# A nanobody against a DUF3253 domain, change by change

The starting design was a 113-residue nanobody lying mainly against a helical face of its target, a DUF3253 domain-containing protein.

Target sequence: MSCVSDEQVRACILVMCAERGTEKSVCPSECARRLAEGHHDAWRGLMAVVREQGAQLAHDGRIHVLQKNQRVDPRTARGPIRYRIARAEQQQQQQQHQHQQQQ

Starting nanobody: QVQLVESGGGLVQPGRSLRLSCAASGYTLENSANAWYRQAPGKQRELVASILNPRFISYADSVKGRFTISRDNGKNTVYLQMNSLKPEDTAVYYCNVAAKNYWGQGTQVTVSS

The two are predicted to dock like this:
């Protein structure tokens, strides 16, 4: 059974949110299933780490955690949640890119 | 100190191919998802392709079937093979390490008659 690191889980969430764009969202189970692809039932075992890394990304301002299309605190939210790329994250990436090019 | 260095861009005629490379130093690419983005003048940057591992690869709809992302972990390098290039593929292409938000300087691809 291959290991999936916390960094890889975060990367998966970020890439899937970026693919979906600023107007749509991704549920945690979509991320877990993508990480577990090729291992039929393994995705359920990844749900806890996906939710933990999603909460960390939200704390860092890289994504938003949503319920009923409204931003919520992942530590207190109950019931189904979704992830969406943060608009500030998209703007920050462009600013960091310009900074790196200036050297 | 982390560096991502893109290469392989250029001016080509429609229907031709280019292969972009992104060589990393100071960071092991296998530890995260690597992506290619592109940005045309006056447009927002868009995701083109991403790879976490050989079973976790995705493409934008506009490039599916024409572009292939791959990674050589031994060379710590990510590639984008771009076939059947079209004028709408004209953009600056950037290599990215998603989890760390590292970016290369970009390489220009121009597809024109």
């Amino acid at each position: 059974m291959s290991c999936v690191s916390d960094e890889q889980v975060r990367a998966c969430i970020l890439v899937m949110c970026a693919e979906r764009g600023t107007e749509k969202s991704v549920c945690p189970s979509e991320c877990a299933r993508r990480l577990a692809e090729g291992h039929h039932d393994a995705w359920r075992g990844l749900m806890a780490v996906v939710r933990e890394q999603g909460a960390q990304l939200a704390h860092d301002g890289r994504i938003h955690v949503l319920q009923k299309n409204q931003r919520v605190d992942p530590r207190t939210a109950r019931g189904p949640i979704r992830y969406r790329i943060a608009r500030a994250e998209q703007q920050q990436q462009q600013q960091q890119h310009q900074h790196q090019q200036q050297q | 100190q982390v560096q991502l260095v893109e290469s392989g861009g250029g001016l080509v005629q429609p229907g031709r191919s280019l292969r972009l490379s992104c060589a990393a130093s100071g960071y092991t690419l296998e530890n995260s998802a690597n992506a290619w983005y592109r940005q045309a003048p006056g447009k927002q940057r868009e995701l083109v392709a991403s790879i976490l591992n050989p079973r976790f690869i995705s493409y934008a709809d506009s490039v599916k079937g024409r572009f292939t992302i791959s990674r050589d972990n031994g060379k710590n390098t990510v590639y984008l093979q771009m076939n059947s290039l079209k004028p709408e593929d004209t953009a600056v292409y950037y290599c990215n390490v998603a989890a760390k938000n590292y970016w290369g300087q970009g390489t220009q691809v121009t597809v024109s008659s």

Residues are numbered sequentially along each chain, not by an antibody scheme. All structures here were predicted, and the verdicts on binding were computed from them rather than measured.

In CDR1, Y27 hydrogen-bonded to target E7, S32 rested against that glutamate, and A33 met target A11. In CDR2, S50 lay against target V15, L52 against Q8, and F56 against C12, M16 and R34. Binder R55 and I57 made backbone-mediated hydrogen bonds with target R34, while binder S58 hydrogen-bonded to target E19, which framework L47 also touched. In CDR3, A98 and A99 made backbone-mediated hydrogen bonds with target R62, and A99 also covered target E7 and A11.

Each step changed the incumbent, the best design so far, and only changes that improved on it were carried forward.

## Step 1: N31D

With N31D applied, predicted binding was enhanced, and the variant became the incumbent. This CDR1 position only grazed target S5, E7 and Q8, whether as amide or acid. Farther off, binder A98 gained contact with target A11. A carboxylate near a glutamate is no obvious advantage, so the local contacts do not explain the gain.

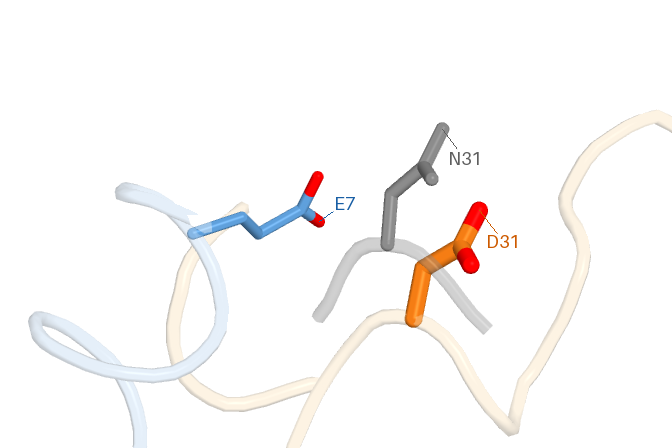
Binder N31D beside target E7, with the old side chain gray, the new one orange and target residues blue. Here and below, any dashes link polar atoms that lie close in one sampled model; the description keeps to bonds found in a majority of the models.

## Step 2: S50G/R55P

Benchmarked against the incumbent, S50G/R55P ranked far lower for predicted binding. Glycine largely gave up the serine's contact with target V15, though binder F56 now reached that valine. Proline, like the arginine before it, only brushed target E37. Putting both a very flexible and a very constrained residue into CDR2 may have disturbed its shape, but their effects could not be separated.

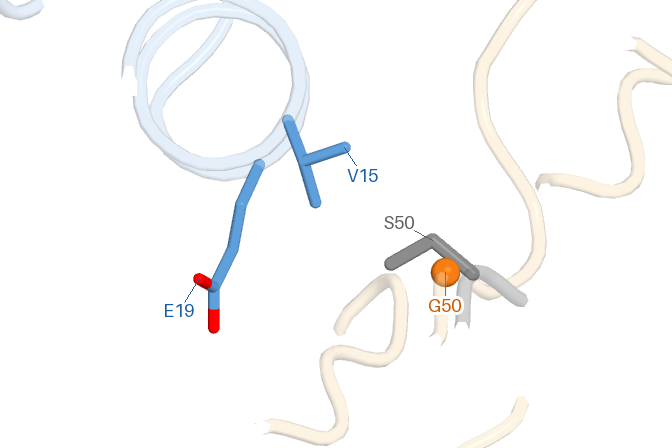
Binder S50G with target V15 and E19.

## Step 3: R55S

When R55S was introduced alone, predicted binding was weakened. Neither side chain made more than glancing contact with target E37, but elsewhere binder S58 lost its hydrogen bond to target E19 and binder K100 came away from target E7. In this background the arginine may have helped indirectly, through loop shape or longer-range attraction to the glutamate.

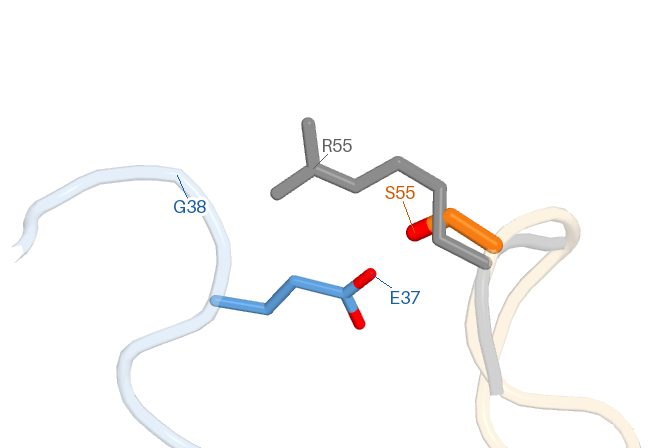
Binder R55S with target E37 and G38.

## Step 4: D31E/A33S/R55K

With D31E/A33S/R55K applied, binding was expected to fall sharply. No reliable placement on the target emerged, so there were no new contacts to read. Binder D31 and R55 had been peripheral, whereas binder A33 had sat against target A11. A hydroxyl could be unwelcome at that nonpolar spot, though this step did not isolate it.

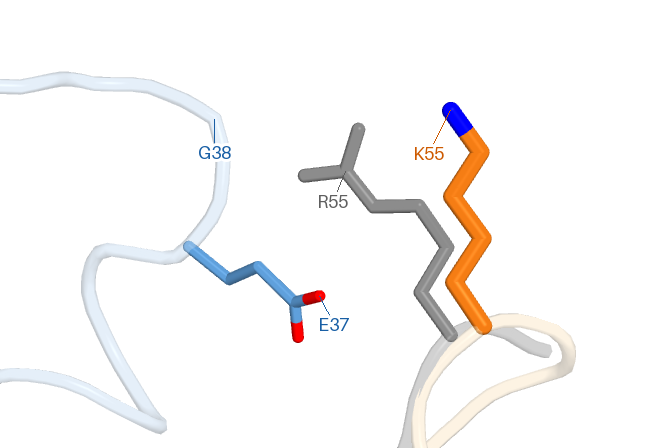
Binder R55K near target E37 and G38, with the variant superposed on the earlier design's pose.

## Step 5: L52I

Against the incumbent, L52I ranked lower for predicted binding. The CDR2 leucine had lain against target Q8, and isoleucine added target A11 and C12. However, binder S32 lost contact with target E7, and binder A99 with target A11. Branching closer to the backbone may have nudged the other loops off the helix, so that a local gain cost contacts elsewhere.

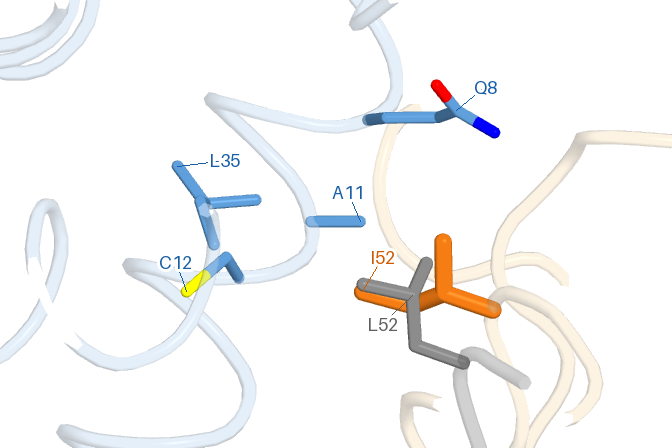
Binder L52I with target Q8, A11, C12 and L35.

## Step 6: A33V/S58N

When A33V/S58N was introduced, modelled binding was weakened. Valine extended the alanine's contact from target A11 to V15, while asparagine traded the serine's hydrogen bond to target E19 for one to R34. The nanobody shifted: its D31 made a backbone-mediated hydrogen bond with target Q8, its Y37 met target A18 and its F56 met target V15, but its S32 left target E7. The new contacts apparently did not repay those surrendered.

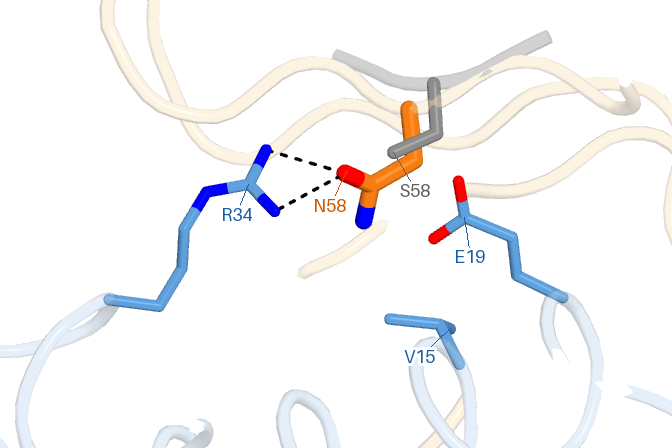
Binder S58N with target V15, E19 and R34.

## Step 7: R55K/F56Y

With R55K/F56Y applied, predicted binding was greatly reduced. Lysine remained marginal to target E37. The phenylalanine had covered target C12, M16 and R34, whereas tyrosine lay against target R34 and E37 and hydrogen-bonded to their backbone. The pose moved, and binder L52 lost target Q8. The hydroxyl may have drawn the ring away from its nonpolar partners, although the lysine could share the blame.

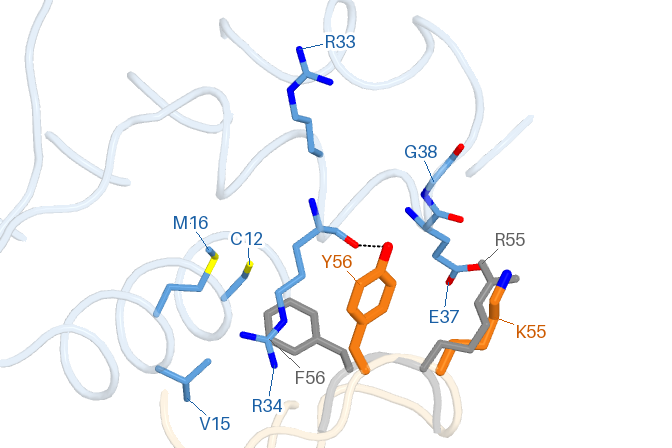
Binder F56Y and R55K with target C12, V15, M16, R33, R34, E37 and G38.

## Step 8: D31E/I57V

Compared with the incumbent, D31E/I57V ranked about equally for predicted binding and was not kept. The longer glutamate brought its negative charge close to target E7, while valine, like isoleucine, only skimmed target R34. Both positions were at the margin, which probably made them forgiving. This also argued against D31E as the sole cause of the loss in step 4.

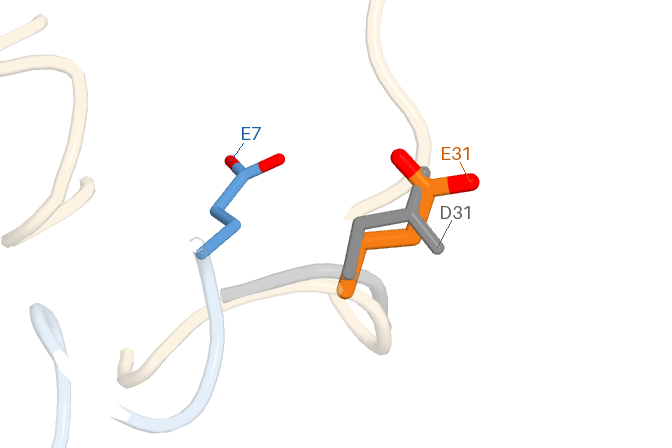
Binder D31E beside target E7.

## Step 9: R55S/F56N/A98V

When R55S/F56N/A98V was introduced, predicted binding improved, giving a new incumbent. In CDR3, valine kept the alanine's backbone-mediated hydrogen bond with target R62 and spread its packing from target A11 to L14 and V15, a natural match for a branched hydrocarbon. N56 gave up the phenylalanine's contacts with target C12 and M16 but hydrogen-bonded to R34, and S55 had no consistent partner. Binder L52 moved from target Q8 toward A11, while binder S32 and K100 slipped off target E7.

Since R55S alone had been unfavorable, the gain plausibly came from one or both of the other changes.

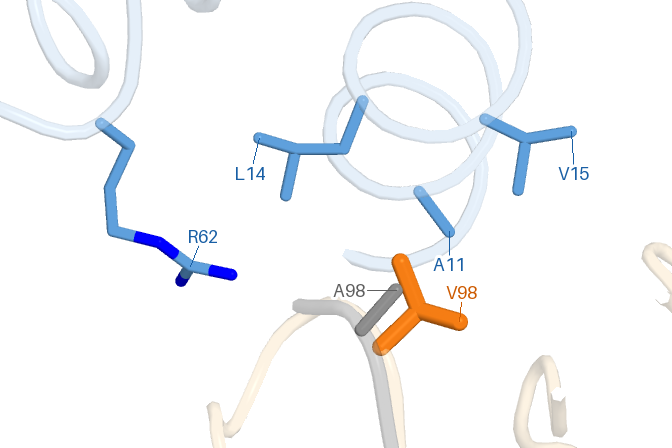
Binder A98V with target A11, L14, V15 and R62.

## Step 10: S32A/L52V/K100E

With S32A/L52V/K100E applied, expected binding was reduced. Alanine lost the serine's faint contact with target E7, and the shorter valine kept target C12 but no longer reached A11. In CDR3, glutamate replaced a lysine that had skirted target E7, bringing like charges together. Binder N101 also lost its hydrogen bond to target R62, though binder D31 gained a backbone-mediated one with target Q8. Thinner packing and repulsion were both plausible causes.

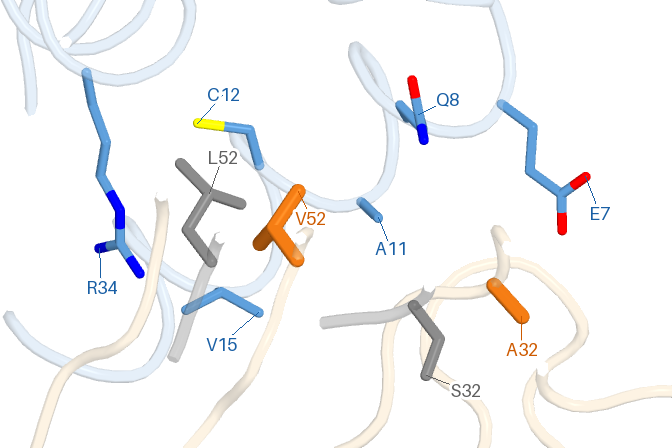
Binder L52V and S32A with target E7, Q8, A11, C12, V15 and R34.

## Step 11: L52A

Benchmarked against the incumbent, L52A ranked far lower for predicted binding. The leucine had covered target A11 and C12, and with only a methyl group in its place, the nanobody could not be positioned with confidence. As the sole change, this suggested that the interface depended on nonpolar bulk here.

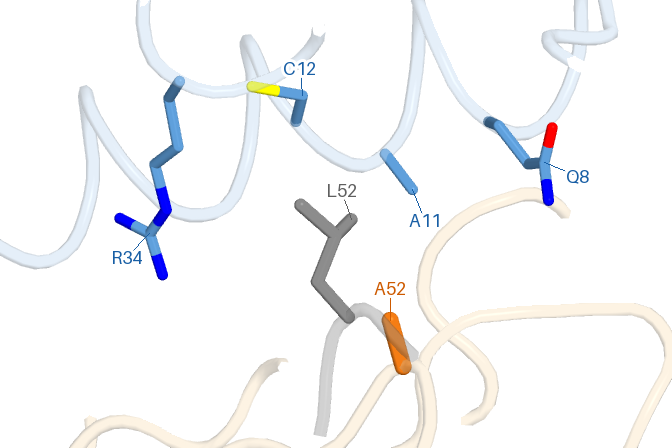
Binder L52A near target Q8, A11, C12 and R34, with the variant superposed on the earlier design's pose.

## Step 12: Y27W

When Y27W was introduced, predicted binding was essentially unchanged, and the incumbent stayed. Tryptophan dropped the tyrosine's hydrogen bond to target E7 and made only slight contact there. That bond evidently counted for little, perhaps because water can satisfy an exposed carboxylate about as well.

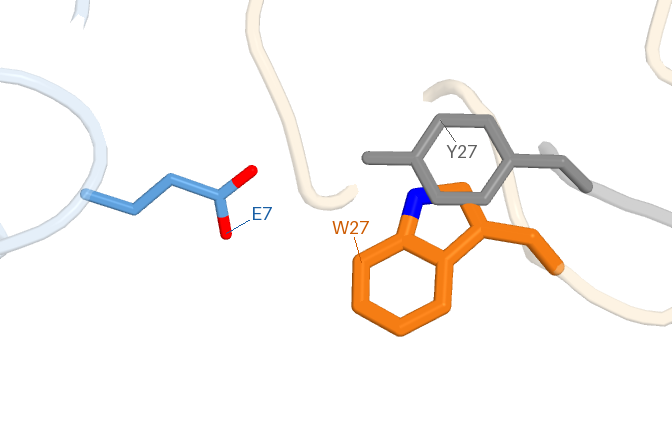
Binder Y27W beside target E7.

## Step 13: L52Q/S58T/V98I

With L52Q/S58T/V98I applied, binding was predicted to drop steeply, and no dependable complex was obtained. Glutamine put a polar amide where leucine had met target A11 and C12. Threonine added a methyl to the serine that bonded target E19, and isoleucine enlarged the valine on target A11, L14 and V15. Given L52A, losing the leucine was a reasonable suspect, but crowding at the other sites remained possible.

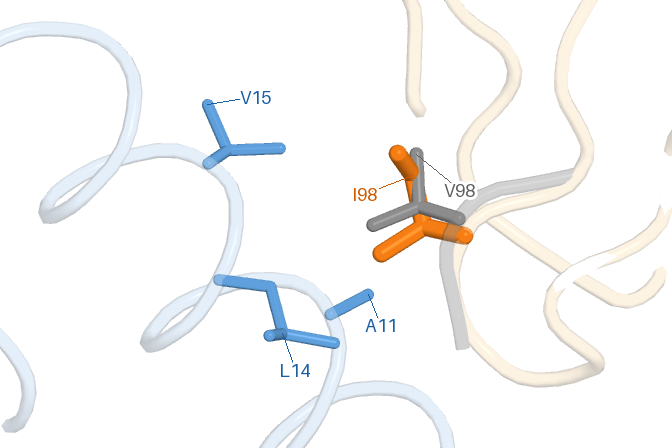
Binder V98I near target A11, L14 and V15, with the variant superposed on the earlier design's pose.

## Step 14: Y27K/L52F

Against the incumbent, Y27K/L52F ranked much lower for modelled binding. Lysine lost the tyrosine's hydrogen bond to target E7 and, despite its opposite charge, formed no lasting contact. Phenylalanine kept target A11 and C12 and added V15. Since Y27W had shed the same bond without cost, the rigid ring may have fitted poorly, though the contacts alone do not account for so large a drop.

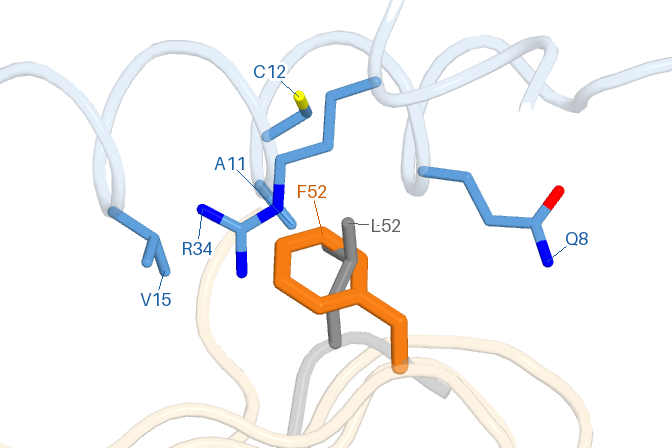
Binder L52F with target Q8, A11, C12, V15 and R34.

## Step 15: Y27L/A33P

When Y27L/A33P was introduced, predicted binding improved, and the pair was carried forward. Leucine gave up the hydrogen bond to target E7 and found no regular partner. The alanine had by now only brushed target A11, whereas proline packed against target E7, Q8 and A11. Binder S32 gained a hydrogen bond to target E7, and binder K100 lay against it in a salt bridge, while binder A99 let go of it. Proline may have both filled space and stiffened CDR1, but it was never tested alone.

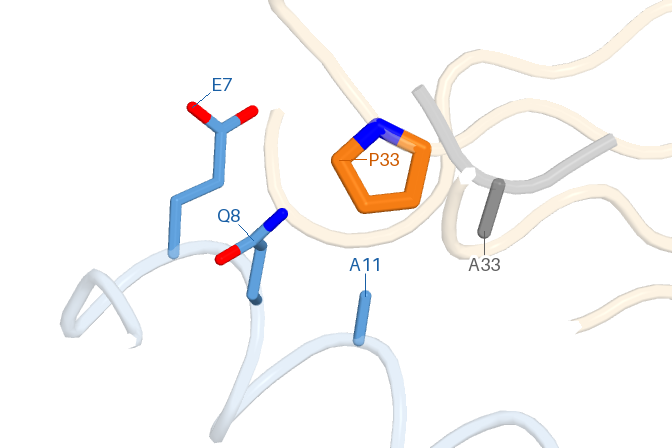
Binder A33P with target E7, Q8 and A11.

## Step 16: D31N/S58K

With D31N/S58K applied, predicted binding was about maintained, so the incumbent stood. Position 31 still only grazed target E7. Lysine abandoned the serine's hydrogen bonds to target E19 and R34, instead lying along R34 and forming a salt bridge with target E37. Binder S50 picked up a hydrogen bond to target R34. One polar arrangement seemed to substitute for another.

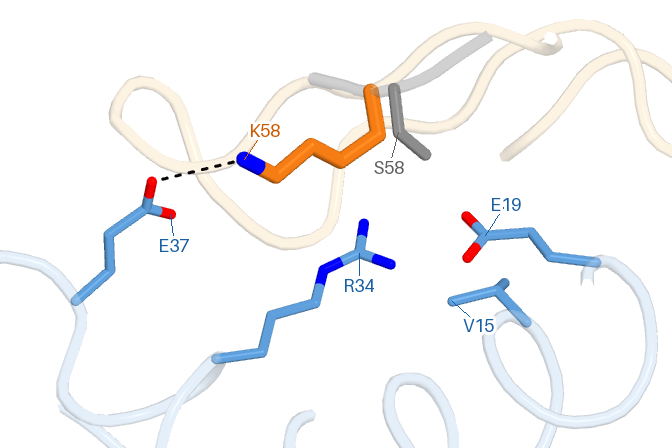
Binder S58K with target V15, E19, R34 and E37.

## The resulting design

The best design came from step 15 and carried Y27L/N31D/A33P/R55S/F56N/A98V. It ranked far above the start for predicted binding, with a confidently modelled interface.

Final nanobody: QVQLVESGGGLVQPGRSLRLSCAASGLTLEDSPNAWYRQAPGKQRELVASILNPSNISYADSVKGRFTISRDNGKNTVYLQMNSLKPEDTAVYYCNVVAKNYWGQGTQVTVSS

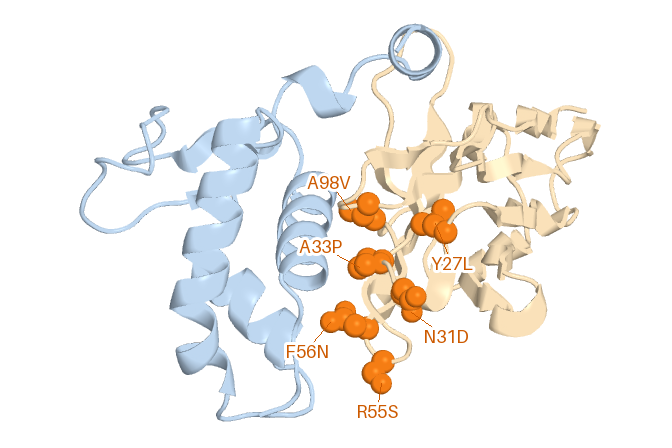
The whole final complex, with the target pale blue, the binder pale orange and side chains that differ from the start as orange spheres.

## What this target wants

The predictions favor well-fitted aliphatic side chains over the target's helical patch of A11, C12, L14 and V15. Binder L52 had the clearest support: isoleucine and alanine each did worse alone, and valine, glutamine and phenylalanine all appeared in losing combinations. Binder P33 and V98, each introduced alongside other changes, covered more of the patch, helped by A99 and framework L47.

Around that core, the models favor polar partners for the target's charges. Binder S32 and K100 offered a hydroxyl and a positive charge to target E7. Binder N56 and S58 hydrogen-bonded to target R34, with S58 also reaching E19, although lysine at 58 was tolerated alongside D31N. Binder V98, A99 and N101 held target R62 through hydrogen bonds, and framework R45 reached target Q93.

Binder positions 27, 31 and 57 looked more permissive. The predictions argue against replacing L52 and, less firmly, against an acid at binder position 100, tyrosine at 56, or glycine at 50 together with proline at 55. Extra contacts at one position were no guarantee of better predicted binding, particularly when they came at the expense of the other loops.